# Shaping a Minibinder Against a DUF317 Domain

The target was a DUF317 domain-containing protein, possibly represented here by a single domain. Its binding site combined a helical face, bearing acidic residues and tryptophans, with neighboring loops and strands.

Target sequence: MRPAFPSPPEPRFVPAGEHPLWDEALATVNRDLAATLPGQRPLCLIAYPADAHEDEQVYLALADGNAHGNSLEPTGSADWALWTIAEAAQDTITGCLWQAWPVCTLHGLGMHVGEESGRPVWSCAGGGRSGDPAHVRAAVGELDTVHRPHRPNRKRREDGRGR

Starting 80-residue minibinder: MEELRIEYKGYDFILVYDPEDFEFYLYARPSDSPSPEFELVGEYHFPGIGHYGFESVEDMMRYIFKRFLRSNRRVRRLLA

Modelled complex:
Amino acid sequence: MRPAFPSPPEPRFVPAGEHPLWDEALATVNRDLAATLPGQRPLCLIAYPADAHEDEQVYLALADGNAHGNSLEPTGSADWALWTIAEAAQDTITGCLWQAWPVCTLHGLGMHVGEESGRPVWSCAGGGRSGDPAHVRAAVGELDTVHRPHRPNRKRREDGRGR
Amino acid sequence: MEELRIEYKGYDFILVYDPEDFEFYLYARPSDSPSPEFELVGEYHFPGIGHYGFESVEDMMRYIFKRFLRSNRRVRRLLA
């Protein structure tokens, strides 16, 4: 309707410790980011301060503070925090970088968060032209177990002890 | 606009998807309410959702409904 301010207040980066459950979930999701997009810096949290009209709004963001998606909803559960952060990471990467993430290396399409044995997993619908069935790729935080790093044109070699 | 109607845990939900803006709107009413009116209980923005491997728009929308159930505080309180 009417703008609340001529320019919005700048968000702040949220230091570790302020939201322990989101911090833990973020560390888990950042392991998957490092395994799948090794040139991308870790995701972080930013906050727009509370004012007369709104409570404080926390977002997942790129390391430079660029954000996209919805504000995070508070939770008291580590599993719900992980679901929330994993889905927010997809929103952020897709909205800010214009690409699906994480991508199923077998099918080339974005995966979505599912559940297996009570924990969040990355699920691929399979599908597309191949007609392959839906399948789980890995638990959230464990994409490095199915994603072997390939770092062309890098100075440091990956230490390839055959893991 | 796409629309999906879901009955869940004593509520009727209507999920609306606006593909131009990648916006989802979730409306709810108690299933046994005498009023036909729905109340907006959640909104969700997901740009680029079309790059994710869903078999159909309906499958995608059912996935988004589950996101509301997991993460949206107002929806969770409604169904508690």
């Amino acid at each position: 309707m009417r703008p609340a301010f001529p320019s919005p207040p700048e968000p702040r980066f949220v230091p570790a410790g302020e939201h322990p459950l989101w911090d833990e979930a973020l560390a888990t999701v950042n392991r998957d980011l490092a395994a799948t997009l090794p040139g991308q810096r870790p995701l972080c949290l930013i906050a727009y301060p509370a004012d007369a009209h709104e409570d404080e709004q926390v977002y997942l963001a790129l390391a430079d503070g660029n954000a996209h998606g919805n504000s995070l909803e508070p939770t008291g559960s580590a599993d719900w925090a992980l679901w929330t952060i994993a889905e927010a990471a997809q929103d952020t990467i897709t909205g800010c970088l214009w690409q699906a993430w994480p991508v199923c290396t077998l099918h080339g399409l974005g995966m979505h968060v599912g559940e297996e044995s009570g924990r969040p997993v990355w699920s691929c619908a399979g599908g597309g032209r191949s007609g392959d069935p839906a399948h789980v790729r890995a638990a959230v935080g464990e994409l490095d177990t199915v994603h072997r790093p390939h770092r062309p044109n890098r100075k440091r070699r990956e230490d390839g002890r055959g893991r | 606009m796409e629309e999906l109607r879901i009955e869940y845990k004593g509520y009727d939900f209507i999920l609306v998807y606006d593909p131009e803006d990648f916006e989802f709107y979730l409306y709810a009413r108690p299933s046994d309410s005498p009023s036909p009116e729905f109340e907006l209980v959640g909104e969700y923005h997901f740009p680029g959702i079309g790059h994710y491997g869903f078999e159909s728009v309906e499958d995608m929308m059912r996935y988004i409904f589950k996101r509301f159930l997991r993460s949206n505080r107002r929806v969770r309180r409604l169904l508690a």

At the start, the binder's first helix faced target Trp80, Trp83, Glu87 and Asp91, while its loop at positions 51–54 lay against target Gly110, Met111 and His112. All structures and binding outcomes described here were computed, not measured. Each step modified the best design so far, called the template.

## The helical face and adjoining strand

Step 1 combined Glu43→Leu and Arg67→Leu, and the prediction was a large loss in affinity. Glu43, on the binder's fourth strand, had no lasting target contact, whereas Arg67, on the first helix, formed salt bridges with target Glu87 and Asp91. The variant could not be placed reliably. Removing a positive charge from this acidic patch was a plausible cause, although the substitutions were not tested separately.

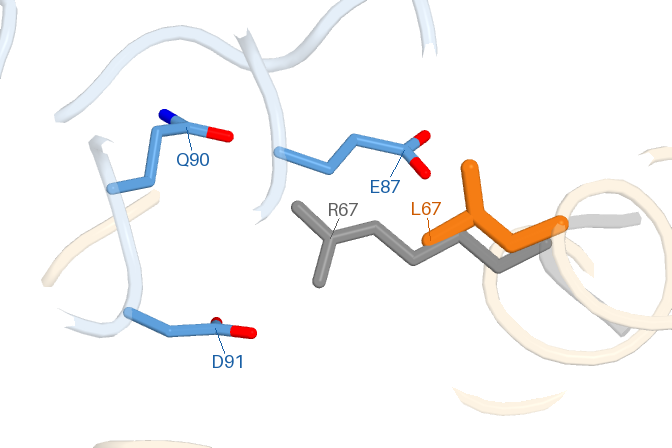
Arg67→Leu is overlaid on the template's pose, with the old side chain gray, the new one orange, and target Glu87, Gln90 and Asp91 blue. The close-ups each come from a single predicted structure, whose polar contacts are dashed; some don't hold up in repeat predictions, and the text doesn't count them.

Step 2 changed the binder by Glu43→Asn, with no net effect on modelled binding. Neither side chain engaged the target steadily, and small contact gains elsewhere made no evident difference. The starting design remained the template.

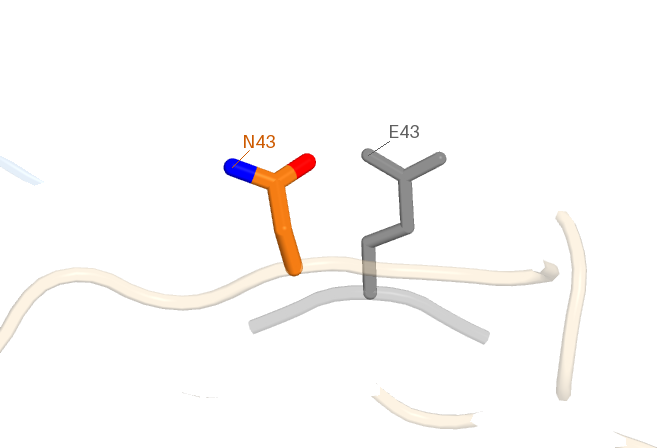
Glu43→Asn is shown with no target residue near enough to draw.

## The binding loop and second helix

With His51→Ile and Tyr52→Met, in step 3, binding was expected to be weaker than the template's. Binder His51 had shared a backbone hydrogen bond with target Gly110. Binder Tyr52 had rested against target Ala100, Gly110 and Met111 while hydrogen-bonding to Thr94 and the Trp101 backbone. Methionine lacks both the ring and the hydroxyl suited to this role, but no dependable pose emerged to support that explanation.

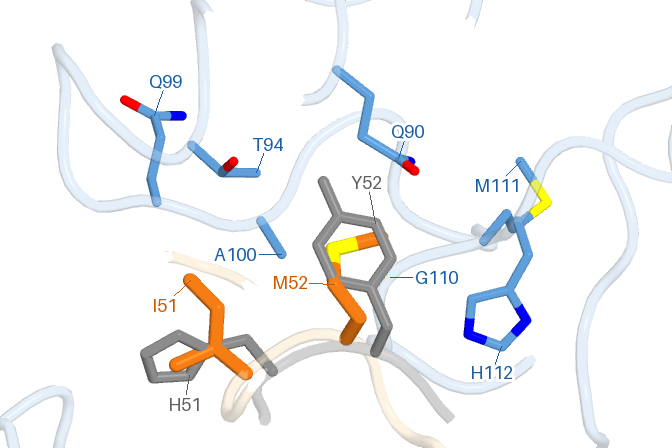
His51→Ile and Tyr52→Met appear beside target Thr94, Ala100, Gly110 and Met111.

Step 4 introduced His51→Trp, Phe54→Arg and Arg70→Ile, read as a probable loss in predicted affinity. Besides altering position 51 again, it removed the ring lying against target His112 and the arginine that paired with target Glu87 alongside Trp80 and Trp83. Either loss could have mattered, but the variant's placement was uncertain and no substitution could be singled out.

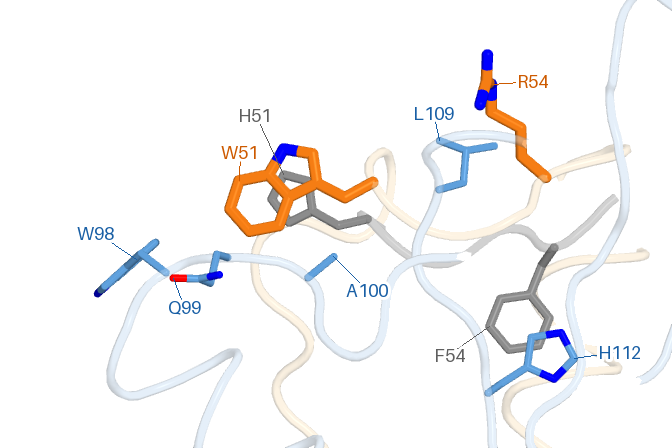
His51→Trp and Phe54→Arg are shown with target Trp98, Leu109 and His112.

In step 5, Arg73→Lys and Arg76→Val altered the second helix, leaving computed binding about the same. Lys73 did not keep the arginine's salt bridge to target Glu73. Val76 settled against that glutamate, whereas Arg76 had only grazed target Trp80. The changes may have offset each other, and neither was kept.

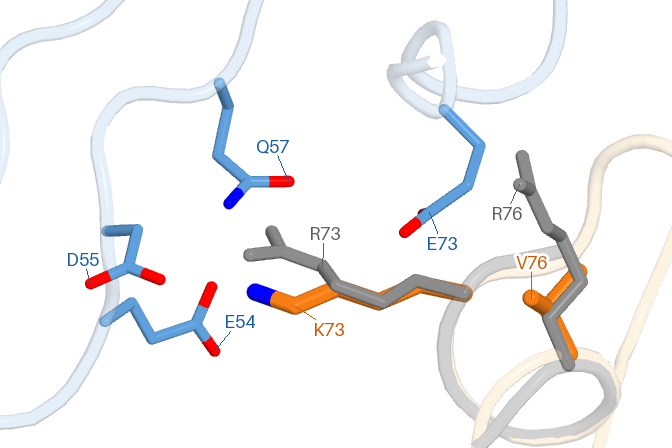
Arg73→Lys and Arg76→Val appear near target Gln57 and Glu73, with the old binder overlaid on the new pose.

For the Phe54→Tyr variant of step 6, binding was expected to be stronger than the template's. Both rings lay against target His112, and the added hydroxyl had no identified partner. However, the backbone of binder Gly53 gained a hydrogen bond to His112, and binder Arg73 packed against target Glu73, suggesting an indirect benefit through better seating. This variant became the template.

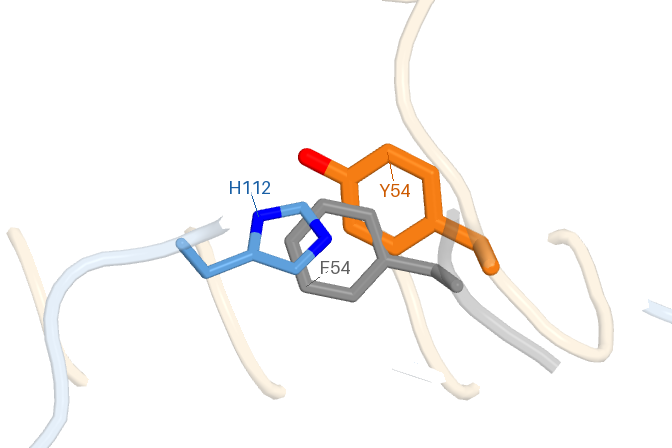
Phe54→Tyr is shown beside target His112.

Step 7 made the loop substitution Gly48→Leu, and the prediction was a gain in affinity. Glycine had scarcely reached target Thr94, but leucine fitted against Thr94, Trp98 and Gln99. Covering this surface with a nonpolar side chain apparently outweighed the packing lost between binder Tyr52 and target Met111, and between binder Arg76 and target Trp80. Leu48 was carried forward.

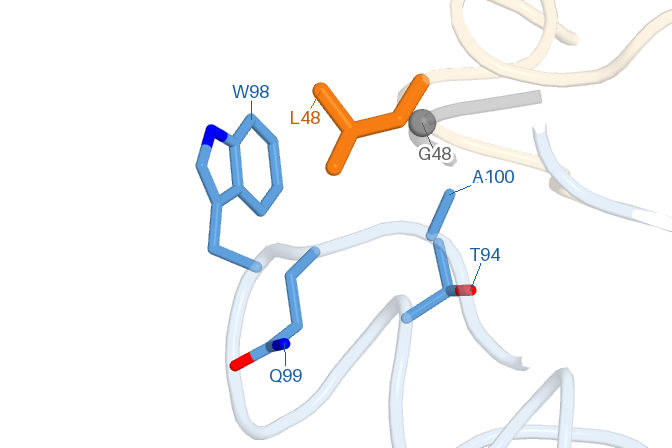
Gly48→Leu appears with target Thr94, Trp98, Gln99 and Ala100.

## Along the first helix

Step 8 changed the binder by Ser71→Arg and Asn72→Ile, enhancing modelled binding. The short serine had only brushed the target loop around Asn70. Arginine reached target Ala88 and formed a salt bridge with Asp91, complementing the acidic face. Ile72 lightly touched target Asn70, where the binder's asparagine had made no steady contact. Binder His45 and Arg67 also gained hydrogen bonds to target His68 and Gln90, respectively, although Arg67 lost its bond to the target's Glu87 backbone. Both substitutions entered the template, their separate contributions unresolved.

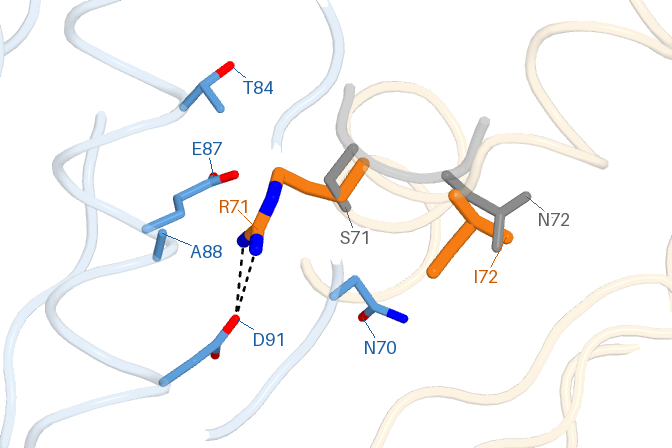
Ser71→Arg and Asn72→Ile are shown with target Asn70, Glu87, Ala88 and Asp91.

With Lys66→Glu, in step 9, binding was expected to be far weaker than the template's. Neither residue contacted the target steadily, yet the pose shifted. Binder Tyr44 lost its hydrogen bond and packing with target Asp91, and binder Gly53 lost its backbone bond to target Gly110, while new packing appeared elsewhere. Direct contacts did not explain the shift; reversing a charge on the helix facing an acidic patch may have caused longer-range repulsion.

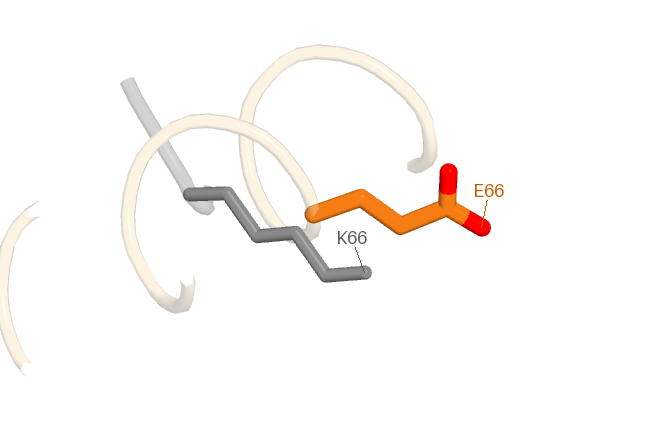
Lys66→Glu is shown with no target residue within drawing range.

## The loop beside target Gly110

Step 10, Gly53→Ser, probably made no real difference to predicted affinity. Serine preserved the backbone bonds to target Gly110 and His112, lay against Leu109 and Ala125, and added hydrogen bonds to the Gly110 and Ala125 backbones. Such bonds replace bonds to water, which may explain why extra contacts brought no clear gain. The template kept glycine.

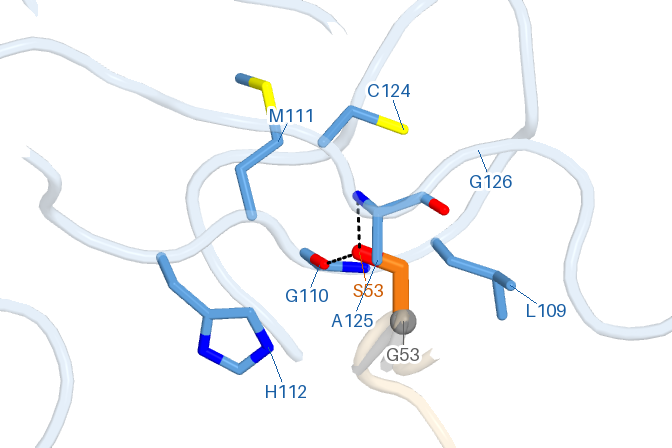
Gly53→Ser appears among target Leu109, Gly110, His112 and Ala125.

Step 11 brought Lys9→Arg and His51→Ser, and computed binding was impaired. Loop position 9 stayed out of steady contact, and Ser51 retained the backbone bond to target Gly110. Farther away, binder Tyr63 lost its hydrogen bond to target Glu87, and binder Arg76 its packing against target Glu73. Contacts at the substituted positions did not account for the decline.

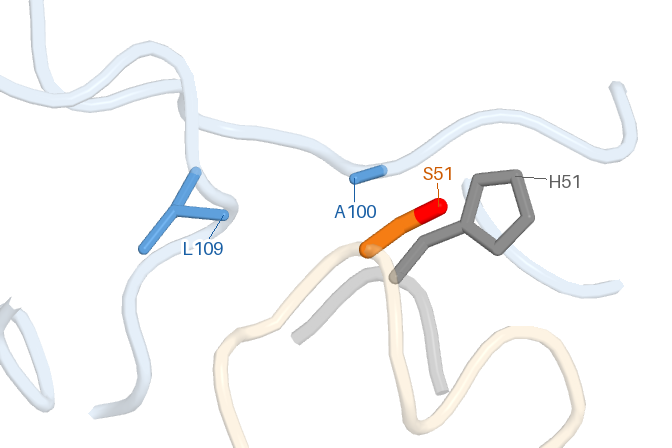
His51→Ser is shown near target Ala100 and Leu109.

For Tyr52→Gln with Glu55→Val, in step 12, expected binding was far weaker than the template's. Gln52 merely skimmed the surface, giving up tyrosine's packing and its hydrogen bonds to target Thr94 and Trp101. Binder position 55 made only glancing contact with target Ala125 before and after. Loss of the tyrosine was therefore the likelier cause, though it was not isolated.

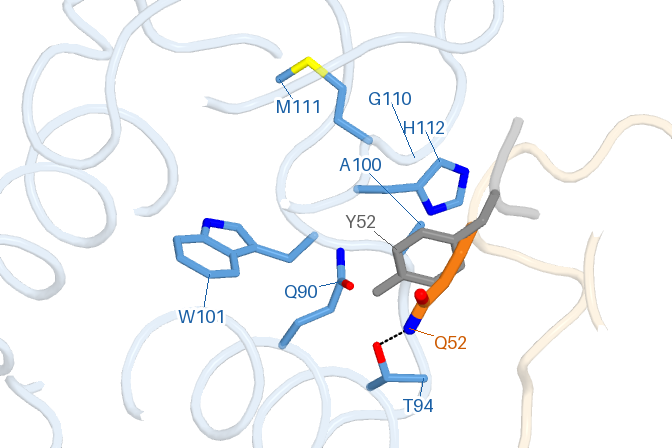
Tyr52→Gln appears with target Thr94, Ala100, Trp101 and Gly110.

## The first helix and surrounding loops

Step 13 tested Arg71→Tyr, and the prediction was little difference in affinity. Tyrosine exchanged the salt bridge to target Asp91 for a hydrogen bond to Glu87 and packing against Asn70 and Glu87. Elsewhere, binder His45 disengaged from target His68, while binder Arg73 gained a hydrogen bond to target Ser71. The exchanges appeared to balance, and Arg71 stayed.

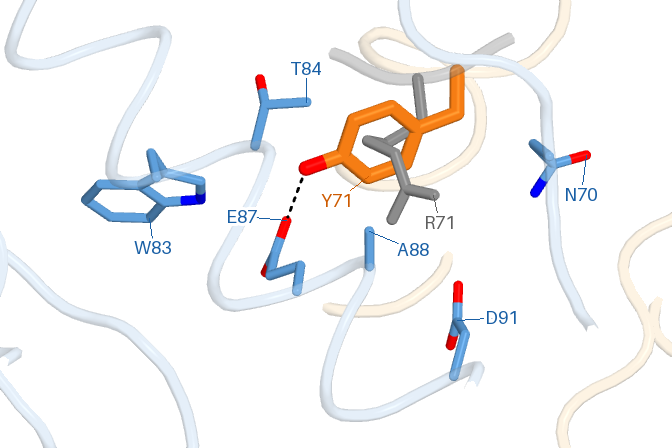
Arg71→Tyr is shown with target Asn70, Glu87, Ala88 and Asp91.

Step 14 changed the binder by Ile72→Gln, impairing modelled binding. The light contact with target Asn70 disappeared and the pose shifted, again separating binder Tyr44 from target Asp91 and breaking the bond between binder Gly53 and target Gly110. Isoleucine may have helped position this end of the helix, since its marginal contact alone hardly explained the result.

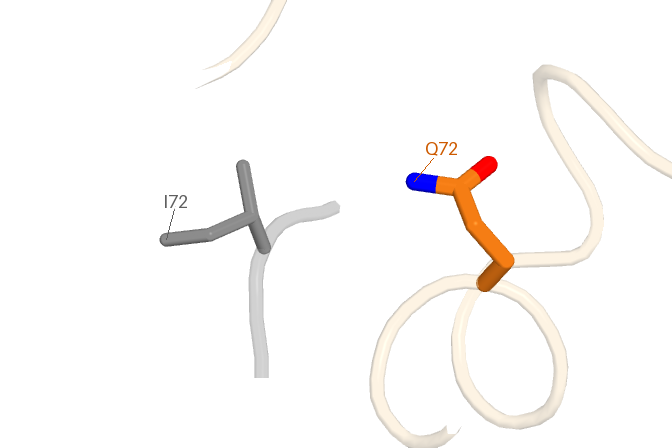
Ile72→Gln is shown with the old binder overlaid on the new pose and no target residue near enough to draw.

With His51→Leu and Arg71→Lys, in step 15, binding was expected to be weaker than the template's. Leu51 kept the backbone bond to target Gly110, and Lys71 kept the salt bridge to target Asp91 while leaning on Glu87 instead of Ala88. Binder Tyr44 and His45 lost packing against target Asp91 and His68, respectively. Preserving the charge and backbone bond was apparently insufficient, but either substitution could have been responsible.

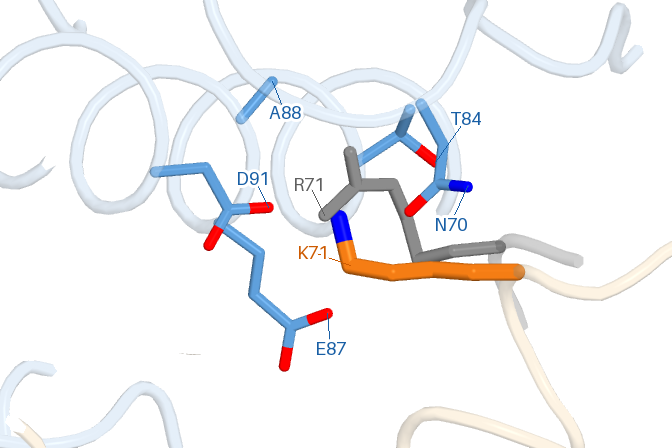
Arg71→Lys appears beside target Glu87, Ala88 and Asp91.

Step 16 combined Phe22→Leu, Gly53→Ser and Tyr63→Arg, read as a probable gain in predicted affinity. Leu22, on the third strand, touched target Trp98 less than phenylalanine had. Ser53 repeated its contacts from step 10. Arg63 stayed against target His112 but lacked tyrosine's hydrogen bond to target Glu87, which also lost its salt bridge with binder Arg67. Added positive charge near the acidic face may have helped. Because serine alone had been neutral, the gain presumably required at least one of the other substitutions. All three were kept.

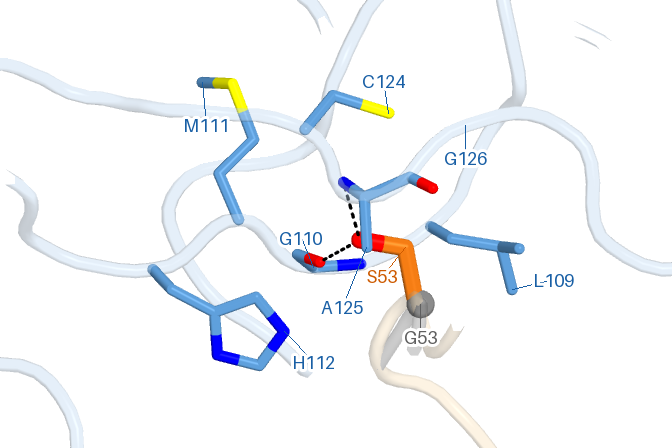
Gly53→Ser is shown with target Leu109, Gly110, His112 and Ala125.

## What the target wants from a binder

The design from step 16 was the best overall, with predicted binding far stronger than at the start. It carried Phe22→Leu, Gly48→Leu, Gly53→Ser, Phe54→Tyr, Tyr63→Arg, Ser71→Arg and Asn72→Ile, and its interface was modelled with confidence.

Final sequence: MEELRIEYKGYDFILVYDPEDLEFYLYARPSDSPSPEFELVGEYHFPLIGHYSYESVEDMMRRIFKRFLRRIRRVRRLLA

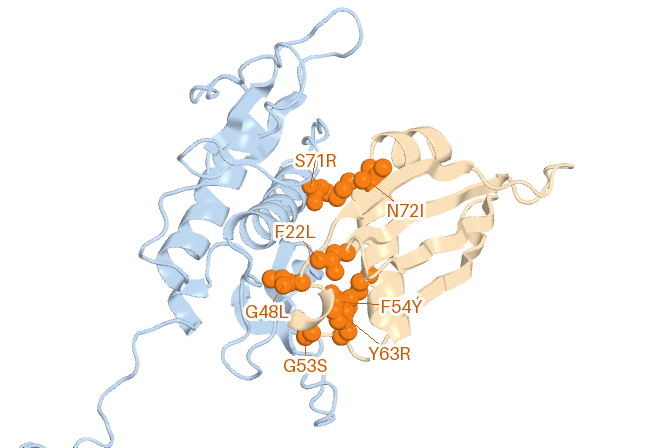
The final complex shows the target in pale blue and the binder in pale orange, with side chains that differ from the start as orange spheres.

The predictions favored a positively charged first helix, with binder Arg67, Arg70 and Arg71 facing target Glu87 and Asp91, although tyrosine was tolerated at 71. On the adjoining strand, binder Tyr44 and His45 supplied hydrogen bonds to target Asp91 and His68. In the binder's loop, the predictions favored nonpolar leucine at 48 against target Trp98, tyrosine at 52 for packing and hydrogen bonding, and tyrosine at 54 against target His112. Either glycine or serine at 53 maintained backbone pairing with target Gly110.

They disfavored glutamate at binder position 66, glutamine in place of Ile72, and every tested combination that replaced His51, Tyr52, Arg67 or Arg70. Even positions with little direct contact deserved care, since changing them could shift the whole modelled interface.